Shaping a helical minibinder against a Panacea domain protein

The surface that our binder covered was a mostly helical patch on a Panacea domain-containing protein from Bacillaceae. It offered a group of aromatic side chains, flanked by acidic residues and the occasional arginine. All the structures and binding outcomes here were predicted computationally, not measured.

The target had this sequence: MVKDILDISAALKKMYHSIYETTADFTEMKLHKMLYFAQKTHYMHFGEWLFNEDFEGWIHGPVNRKVRDAFVILPYNAITELTEKEEFTLREVTFEYGKYTAWELREMSHEEDAYKKSRVGLREDENGSEVINKQSIISDIRDNDYEDWNCEVH

The 87-residue minibinder began as this: MENKEEKREKKREELEELWREIFKIQREIREILIRLRKKKRKKIDNGNNEEIKEEIKEIEEDLEKKFKEFYKIIREMIEVVEELEKE

Backbone model:
């Protein structure tokens, strides 16, 4: 059963708190970008979506409106039972992407072809909200992505 | 007081070791997943080659075994964290 994006968001926040012992820098922008890369990573590993909700291509990167609306009340201590695959994905993403600033993650998301395609016909500073196509996210997956994750102590 | 503080310190040391084990096994699982993905692409390119199908099955069995190890370590870590939070 595919989880709701808010359940995943709460689990991600809890895992972030567990790994970094704080959520002070767990901003809305950082959450959105980490969710985007979690979705991509999960599909890369398992051929499955972590959640069914879509992202929109906003000026500062991928955004989900449900997450945006709920961020202020998102708990860090929710009890969410994760499958083995979900646990694996969220831990990898928290460790490998959580170490970056929100700005760095924004820049990384802007390099994704799926994001760029949602911005076609828009200036860089122009508002837009086109859905980021799931097939385009799949096309961004490369065979050697993540090969050097966890190779170094950080 | 001594036993209580000493017990908590040992639990913290145990937690640090479990983190290192999780880090290591996640790397191992990722390597298996990369191998599996590359082999599945080869299968698509070369049709239903029986040798490739056998290799994929073996990789999938390795993956299942490693996920069982991963989940066991995660459950152990959660138990330690819960004990530390209860005081």
């Amino acid at each position: 059963m595919v989880k709701d994006i808010l359940d995943i968001s709460a689990a991600l926040k809890k895992m972030y708190h567990s790994i970094y012992e704080t959520t002070a820098d767990f901003t809305e922008m950082k959450l959105h970008k980490m969710l985007y890369f979690a979705q991509k990573t999960h599909y890369m590993h398992f051929g499955e979506w972590l959640f069914n909700e879509d992202f929109e291509g906003w000026i500062h990167g991928p955004v989900n409106r449900k997450v945006r609306d709920a961020f202020v009340i998102l708990p860090y201590n929710a009890i969410t039972e994760l499958t083995e695959k979900e646990e694996f994905t969220l831990r990898e993403v928290t460790f490998e992407y959580g170490k970056y600033t929100a700005w760095e993650l924004r820049e990384m998301s802007h390099e994704e072809d799926a994001y760029k395609k949602s911005r076609v016909g828009l200036r860089e500073d122009e508002n837009g909200s086109e859905v980021i196509n799931k097939q385009s996210i799949i096309s961004d997956i490369r065979d050697n992505d993540y090969e050097d994750w966890n190779c170094e102590v950080h | 007081m001594e036993n209580k503080e000493e017990k908590r310190e040992k639990k913290r040391e145990e937690l640090e070791e479990l983190w290192r084990e999780i880090f290591k096994i996640q790397r191992e699982i990722r390597e298996i997943l990369i191998r599996l993905r590359k082999k599945k692409r080869k299968k698509i390119d070369n049709g239903n080659n029986e040798e490739i199908k056998e290799e994929i099955k073996e990789i999938e069995e390795d993956l299942e075994k490693k996920f069982k190890e991963f989940y066991k370590i995660i459950r152990e870590m959660i138990e330690v964290v819960e004990e530390l939070e209860k005081e």

Two binder helices met the target. Along the first, Q26, I29 and L33 gathered around target F88, while R37, K38 and R41 reached toward target D143 and E147. From the second, F67 lay against target F46, E84 and F88, and F70 against target E87, F88 and R91. Mutations were always made in the binder, and each candidate was compared with the parent sequence, meaning the best design up to that point.

The first candidate, M77->K in the second helix, was disfavored by the calculation. The methionine had only grazed target R91, and the mutant could not be placed reliably on the target. A lysine near an arginine might have been repelled, but so faint a contact explained little.

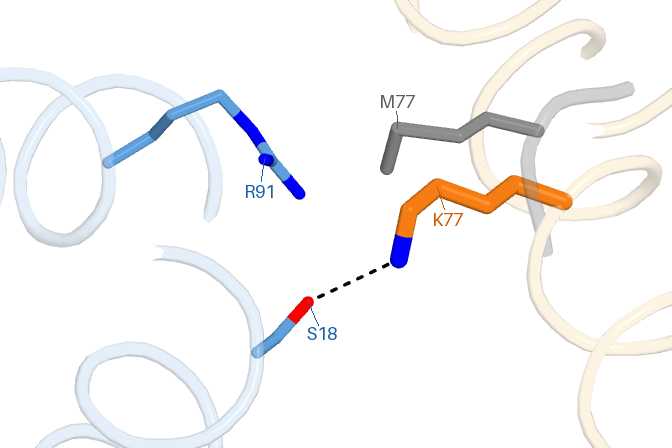
M77->K is shown near target S18 and R91, with the old side chain in gray, the new one in orange and target residues in blue. Only one of the repeated predictions is pictured each time, with dashes for its possible hydrogen bonds; some don't hold up in repeat predictions, and the text doesn't count them.

Next came F23->Y with R37->Y, a pair expected to reduce affinity. In the first helix, F23 had rested on target F95 and N150, while R37 had touched target M44 and hydrogen-bonded to the backbone of target D143. No dependable complex emerged, so either the added hydroxyl or the missing arginine could have been responsible.

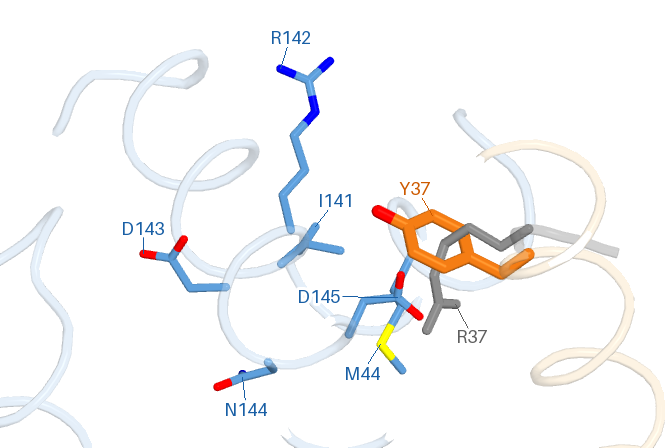
R37->Y is shown with target M44 and the stretch from I141 to D145.

The calculation also disfavored F23->I combined with L33->V. Binder L33 had nestled among target H45, F46 and F88. Both replacements were hydrophobic but smaller, and may have fallen short of the target's rings, although the mutant's placement was too uncertain to tell.

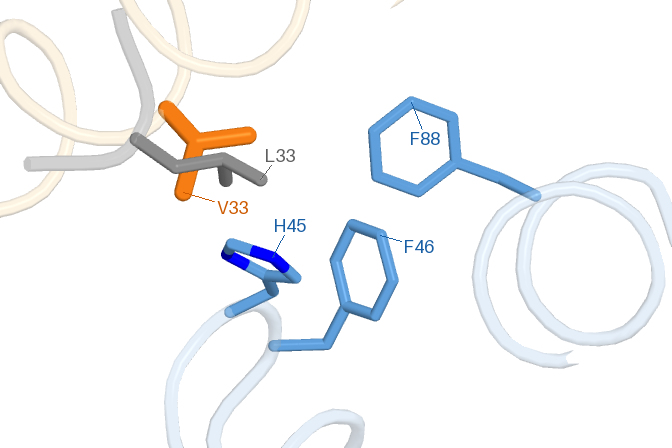
L33->V appears beside target H45, F46 and F88.

Q26->H and I44->E, both in the first helix, were together expected to enhance affinity greatly. The glutamine had contacted target F88 and its backbone, whereas the histidine lay against both F88 and E92. The isoleucine had lacked a steady partner, whereas the glutamate formed a salt bridge with target R142. Binder R37 also traded its backbone hydrogen bond at target D143 for a salt bridge with D145, and binder K38 settled on target W149. Either mutation could have driven the gain. This became the parent sequence.

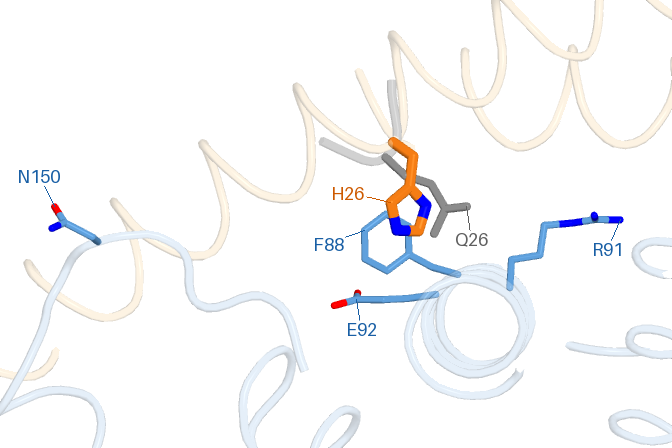
Q26->H is shown among target F88, R91, E92 and N150.

A candidate carrying R37->M, K38->G and F67->R was strongly disfavored, and its position on the target was unresolved. It gave up the charge that paired with target D145, the side chain that lay on target W149, and the ring that met target F46 and F88. Glycine also tends to loosen a helix, so there were several plausible causes.

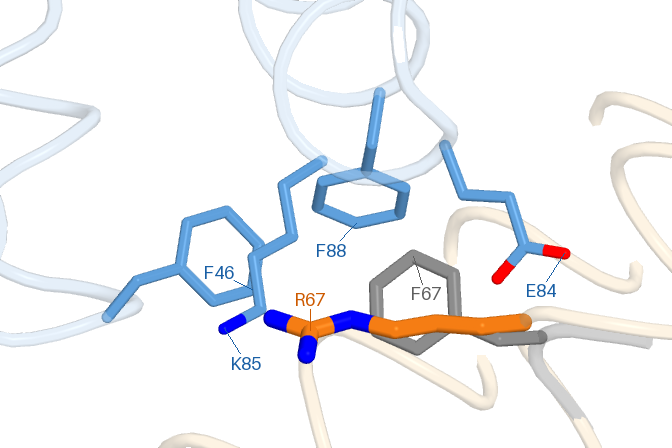
F67->R, laid onto the earlier design's pose, is shown with target F46, E84, K85 and F88.

With F23->Y, R30->F and R41->K, affinity was expected to fall sharply. In the parent sequence, F23 touched target F95, R30 paired with target E92, and R41 paired with target D145 while leaning on W149. The mutant gave no trustworthy structure. Removing a positive charge beside a glutamate was one possible cost, but it could not be separated from the others.

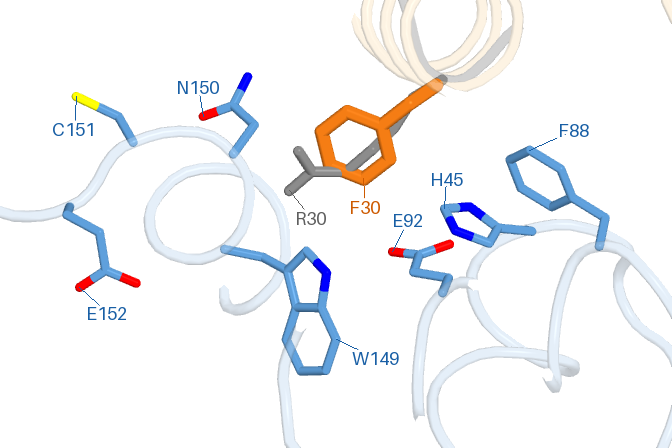
R30->F is shown with target residues including H45, F88, E92 and W149.

The single mutation Y71->V, in the second helix, was favored by the calculation. Tyrosine and valine both sat against target E84, so the contacts did not explain the gain, though the large ring was evidently dispensable. The valine was carried into the parent sequence.

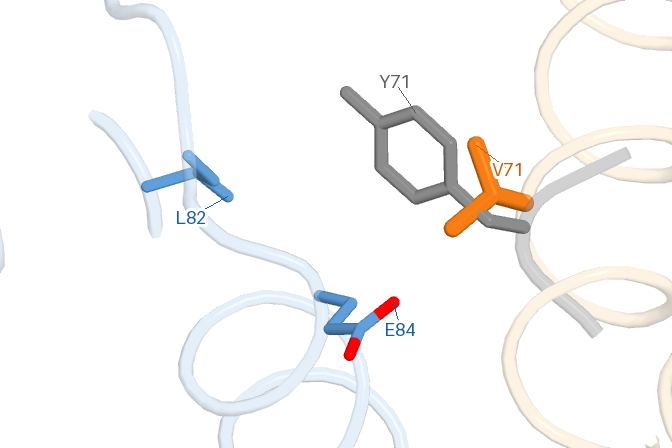
Y71->V appears next to target L82 and E84.

Back in the first helix, R30->V was expected to reduce affinity greatly. In this parent sequence the arginine only brushed target H45, F88, E92 and E96, and the valine made a definite contact with F88. Yet charges attract without touching, and a positive residue near those glutamates was probably worth more than a little extra hydrophobic packing.

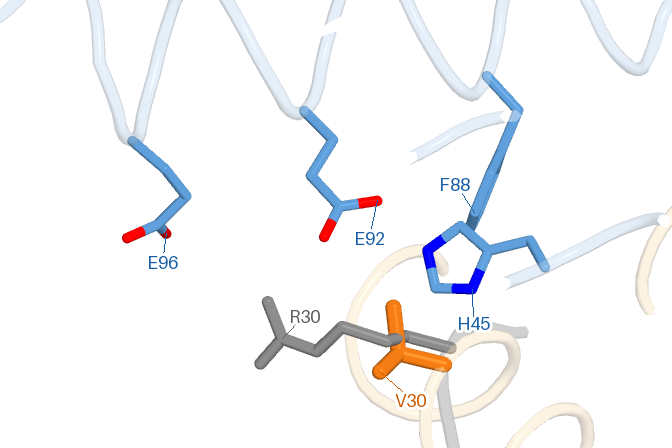
R30->V is shown facing target H45, F88, E92 and E96.

R30->K left the predicted affinity essentially unchanged. The lysine ran along target F88 and E92 and formed salt bridges with E92 and E96. Set beside the valine result, this suggested that positive charge mattered more here than the exact side chain. The parent sequence kept its arginine.

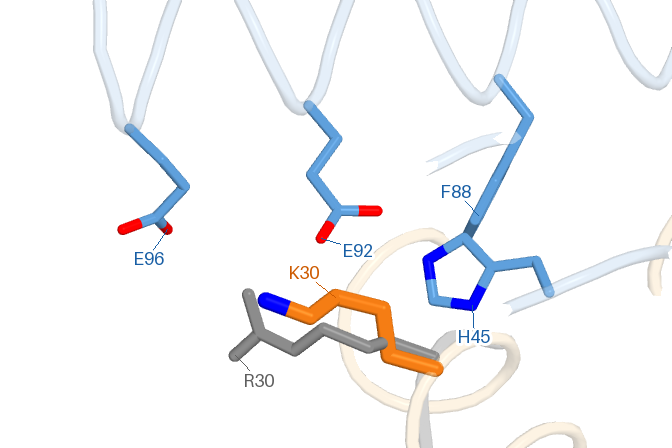
R30->K is shown with target H45, F88, E92 and E96.

F67->Y together with V71->P was strongly disfavored by the calculation. The tyrosine kept the contact with target E84 but lost F46 and F88, and the proline had no steady partner. Binder F70 also came away from target E87 and F88, and new contacts elsewhere, such as binder R12 with target E21, did not compensate. The hydroxyl may have suited the aromatic patch poorly, or the proline, lacking a backbone amide hydrogen, may have distorted the second helix.

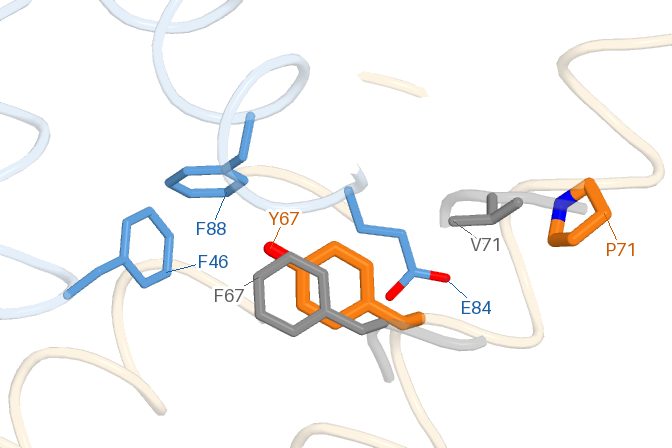
F67->Y and V71->P appear opposite target F46, E84 and F88.

K38->R, in the first helix, was expected to reduce affinity. The lysine had both lain on target W149 and formed a salt bridge with target E152, while the arginine kept only the tryptophan contact. Since the charge was the same, the shape of lysine seemed better able to serve both partners.

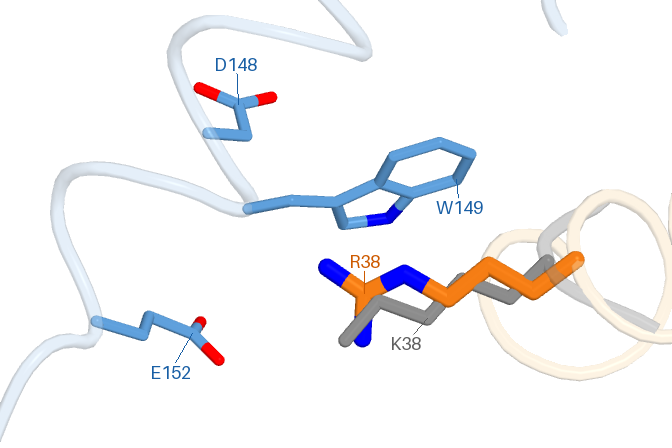
K38->R is shown near target D148, W149 and E152.

Then came F70->E, V71->S and M77->K, a second-helix combination that the calculation favored. The glutamate exchanged the phenylalanine's packing against target E87, F88 and R91 for a salt bridge with R91, and the serine hydrogen-bonded to target E84. In the first helix, W19, I22 and F23 gained contacts with target S18, R91 and I19, respectively. K77 had no steady partner and had earlier been disfavored alone, so polar matching at 70 and 71 seemed the likelier explanation, though neither mutation was isolated. All three entered the parent sequence.

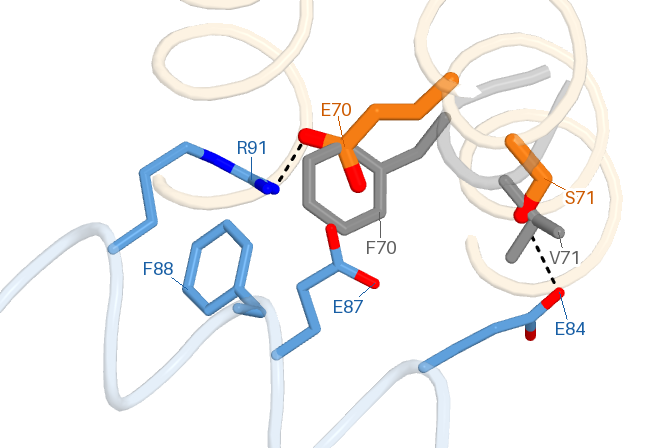
F70->E and V71->S are shown with target E84, E87, F88 and R91.

N3->T made no appreciable difference to the calculation. This loop position had no lasting contact with the target as either asparagine or threonine, and the mutation was not kept.

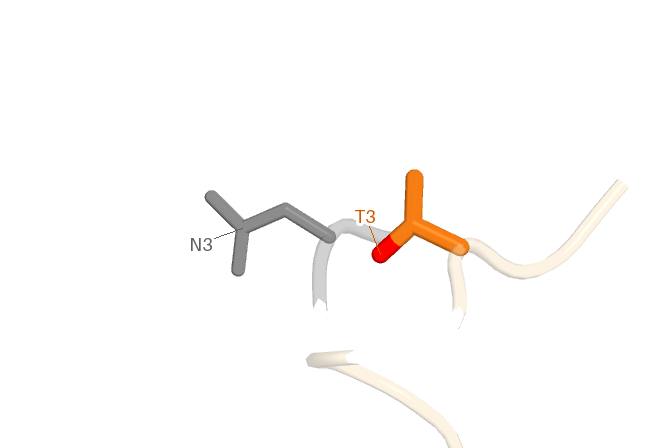
N3->T is shown with no target residue close enough to be drawn.

Together, I22->P, R41->Y and E70->D were expected to reduce affinity. The proline lost the isoleucine's contact with target R91 and may have strained the first helix. The tyrosine stayed on target W149, but offered target D145 a hydrogen bond in place of a salt bridge. The aspartate still paired with target R91, while binder S71 switched from target E84 to E87. The cost could not be assigned to any one mutation.

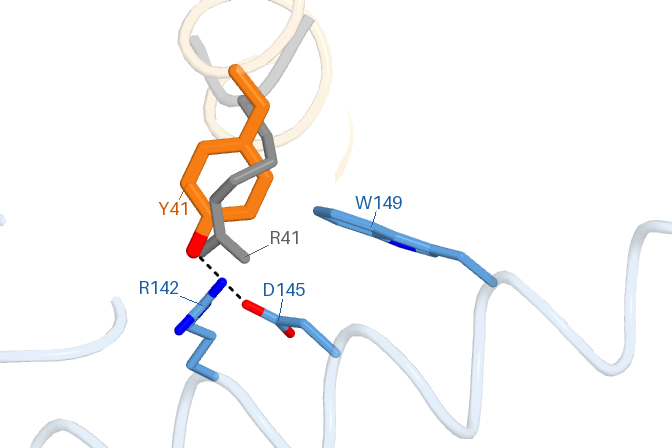
R41->Y appears beside target R142, D145 and W149.

The combination of I29->S, F67->W and S71->K was heavily disfavored by the calculation. The contacts gave little warning: the serine still touched target F88, the tryptophan kept the phenylalanine's partners and added target K85, and the lysine paired with target E84. However, binder F23 left target I19, and binder H26 lost its hydrogen bond to target R91. Perhaps the bulkier ring shifted the binder, or serine covered F88 less well than isoleucine.

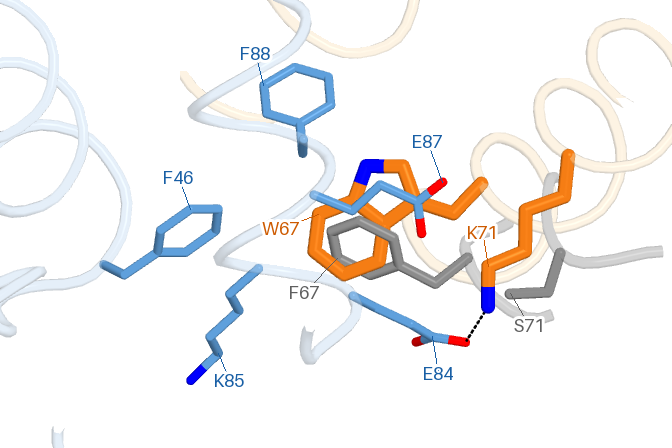
F67->W and S71->K are shown with target F46, E84, K85, E87 and F88.

For K38->R, F67->L and K68->V, a large drop in affinity was expected. This time the arginine kept the salt bridge with target E152 and lost W149, again holding only part of what lysine had held. The leucine no longer reached target F46, and position 68 merely skimmed target E84 before and after.

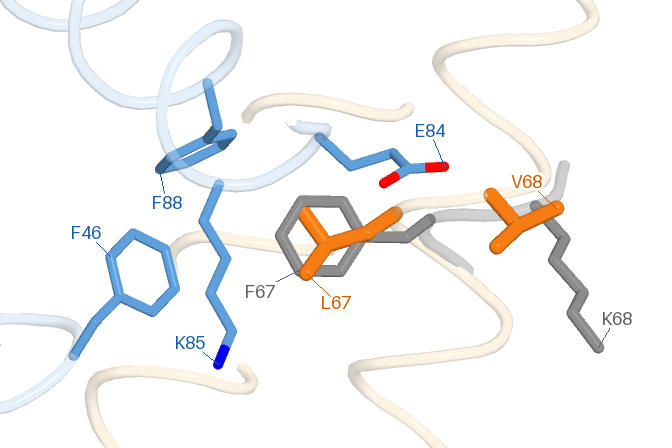
F67->L and K68->V appear near target F46, E84, K85 and F88.

F67->L on its own was strongly disfavored as well. The leucine touched target F88 but lost F46 and E84, and the hydrogen bonds from binder H26 to target R91 and from binder S71 to target E84 disappeared. This mutation was thus enough for a large predicted loss, suggesting that the phenyl ring both filled its own site and helped seat the two helices.

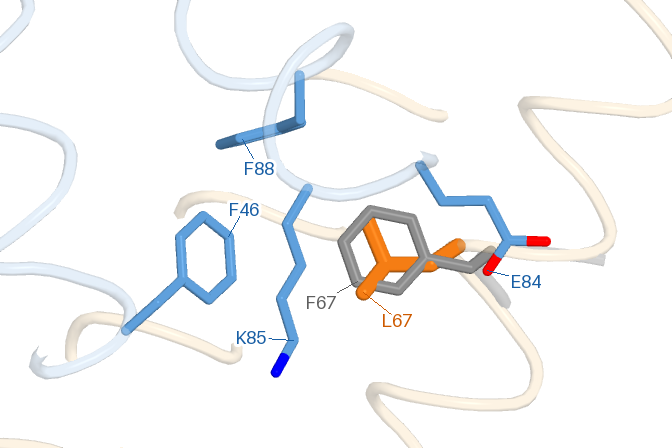
F67->L is shown against target F46, E84, K85 and F88.

The best design overall therefore carried Q26->H, I44->E, F70->E, Y71->S (by way of valine) and M77->K, and the calculation favored it strongly over the start.

Its sequence was this: MENKEEKREKKREELEELWREIFKIHREIREILIRLRKKKRKKEDNGNNEEIKEEIKEIEEDLEKKFKEESKIIREKIEVVEELEKE

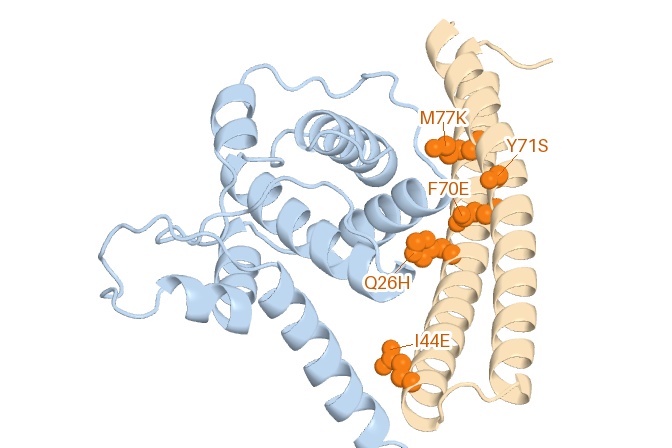
The whole final complex is shown with the target in pale blue, the binder in pale orange and the side chains that differ from the start as orange spheres.

So what did this target want from a binder? At the center, the predictions favored hydrophobic cover for target F46 and F88, supplied by binder I29, L33 and especially F67, where every candidate that replaced the phenylalanine fared far worse. Alongside, binder H26 lay on target F88 and hydrogen-bonded to R91 and E92, while binder W19 and F23 extended the packing toward target I19 and F95.

Around that center, the predictions favored complementary charge: arginine or lysine at binder position 30 near target E92 and E96, arginines at 37 and 41 for target D145, and specifically lysine at 38 for target W149 and E152. Glutamates at 44 and 70 answered target R142 and R91, and a small side chain at 71 suited target E84. The evidence for positions 30, 38, 67 and 71 included single mutations, whereas the rest came from combinations or from contacts alone.

The predictions argued against removing the charge at 30 or trading the ring at 67 for leucine and, less directly, against shrinking the other hydrophobic residues or putting proline or glycine in the helices. Even swaps within a chemical family proved costly in the calculation at 38 and 67, where a single side chain had to fit several partners at once.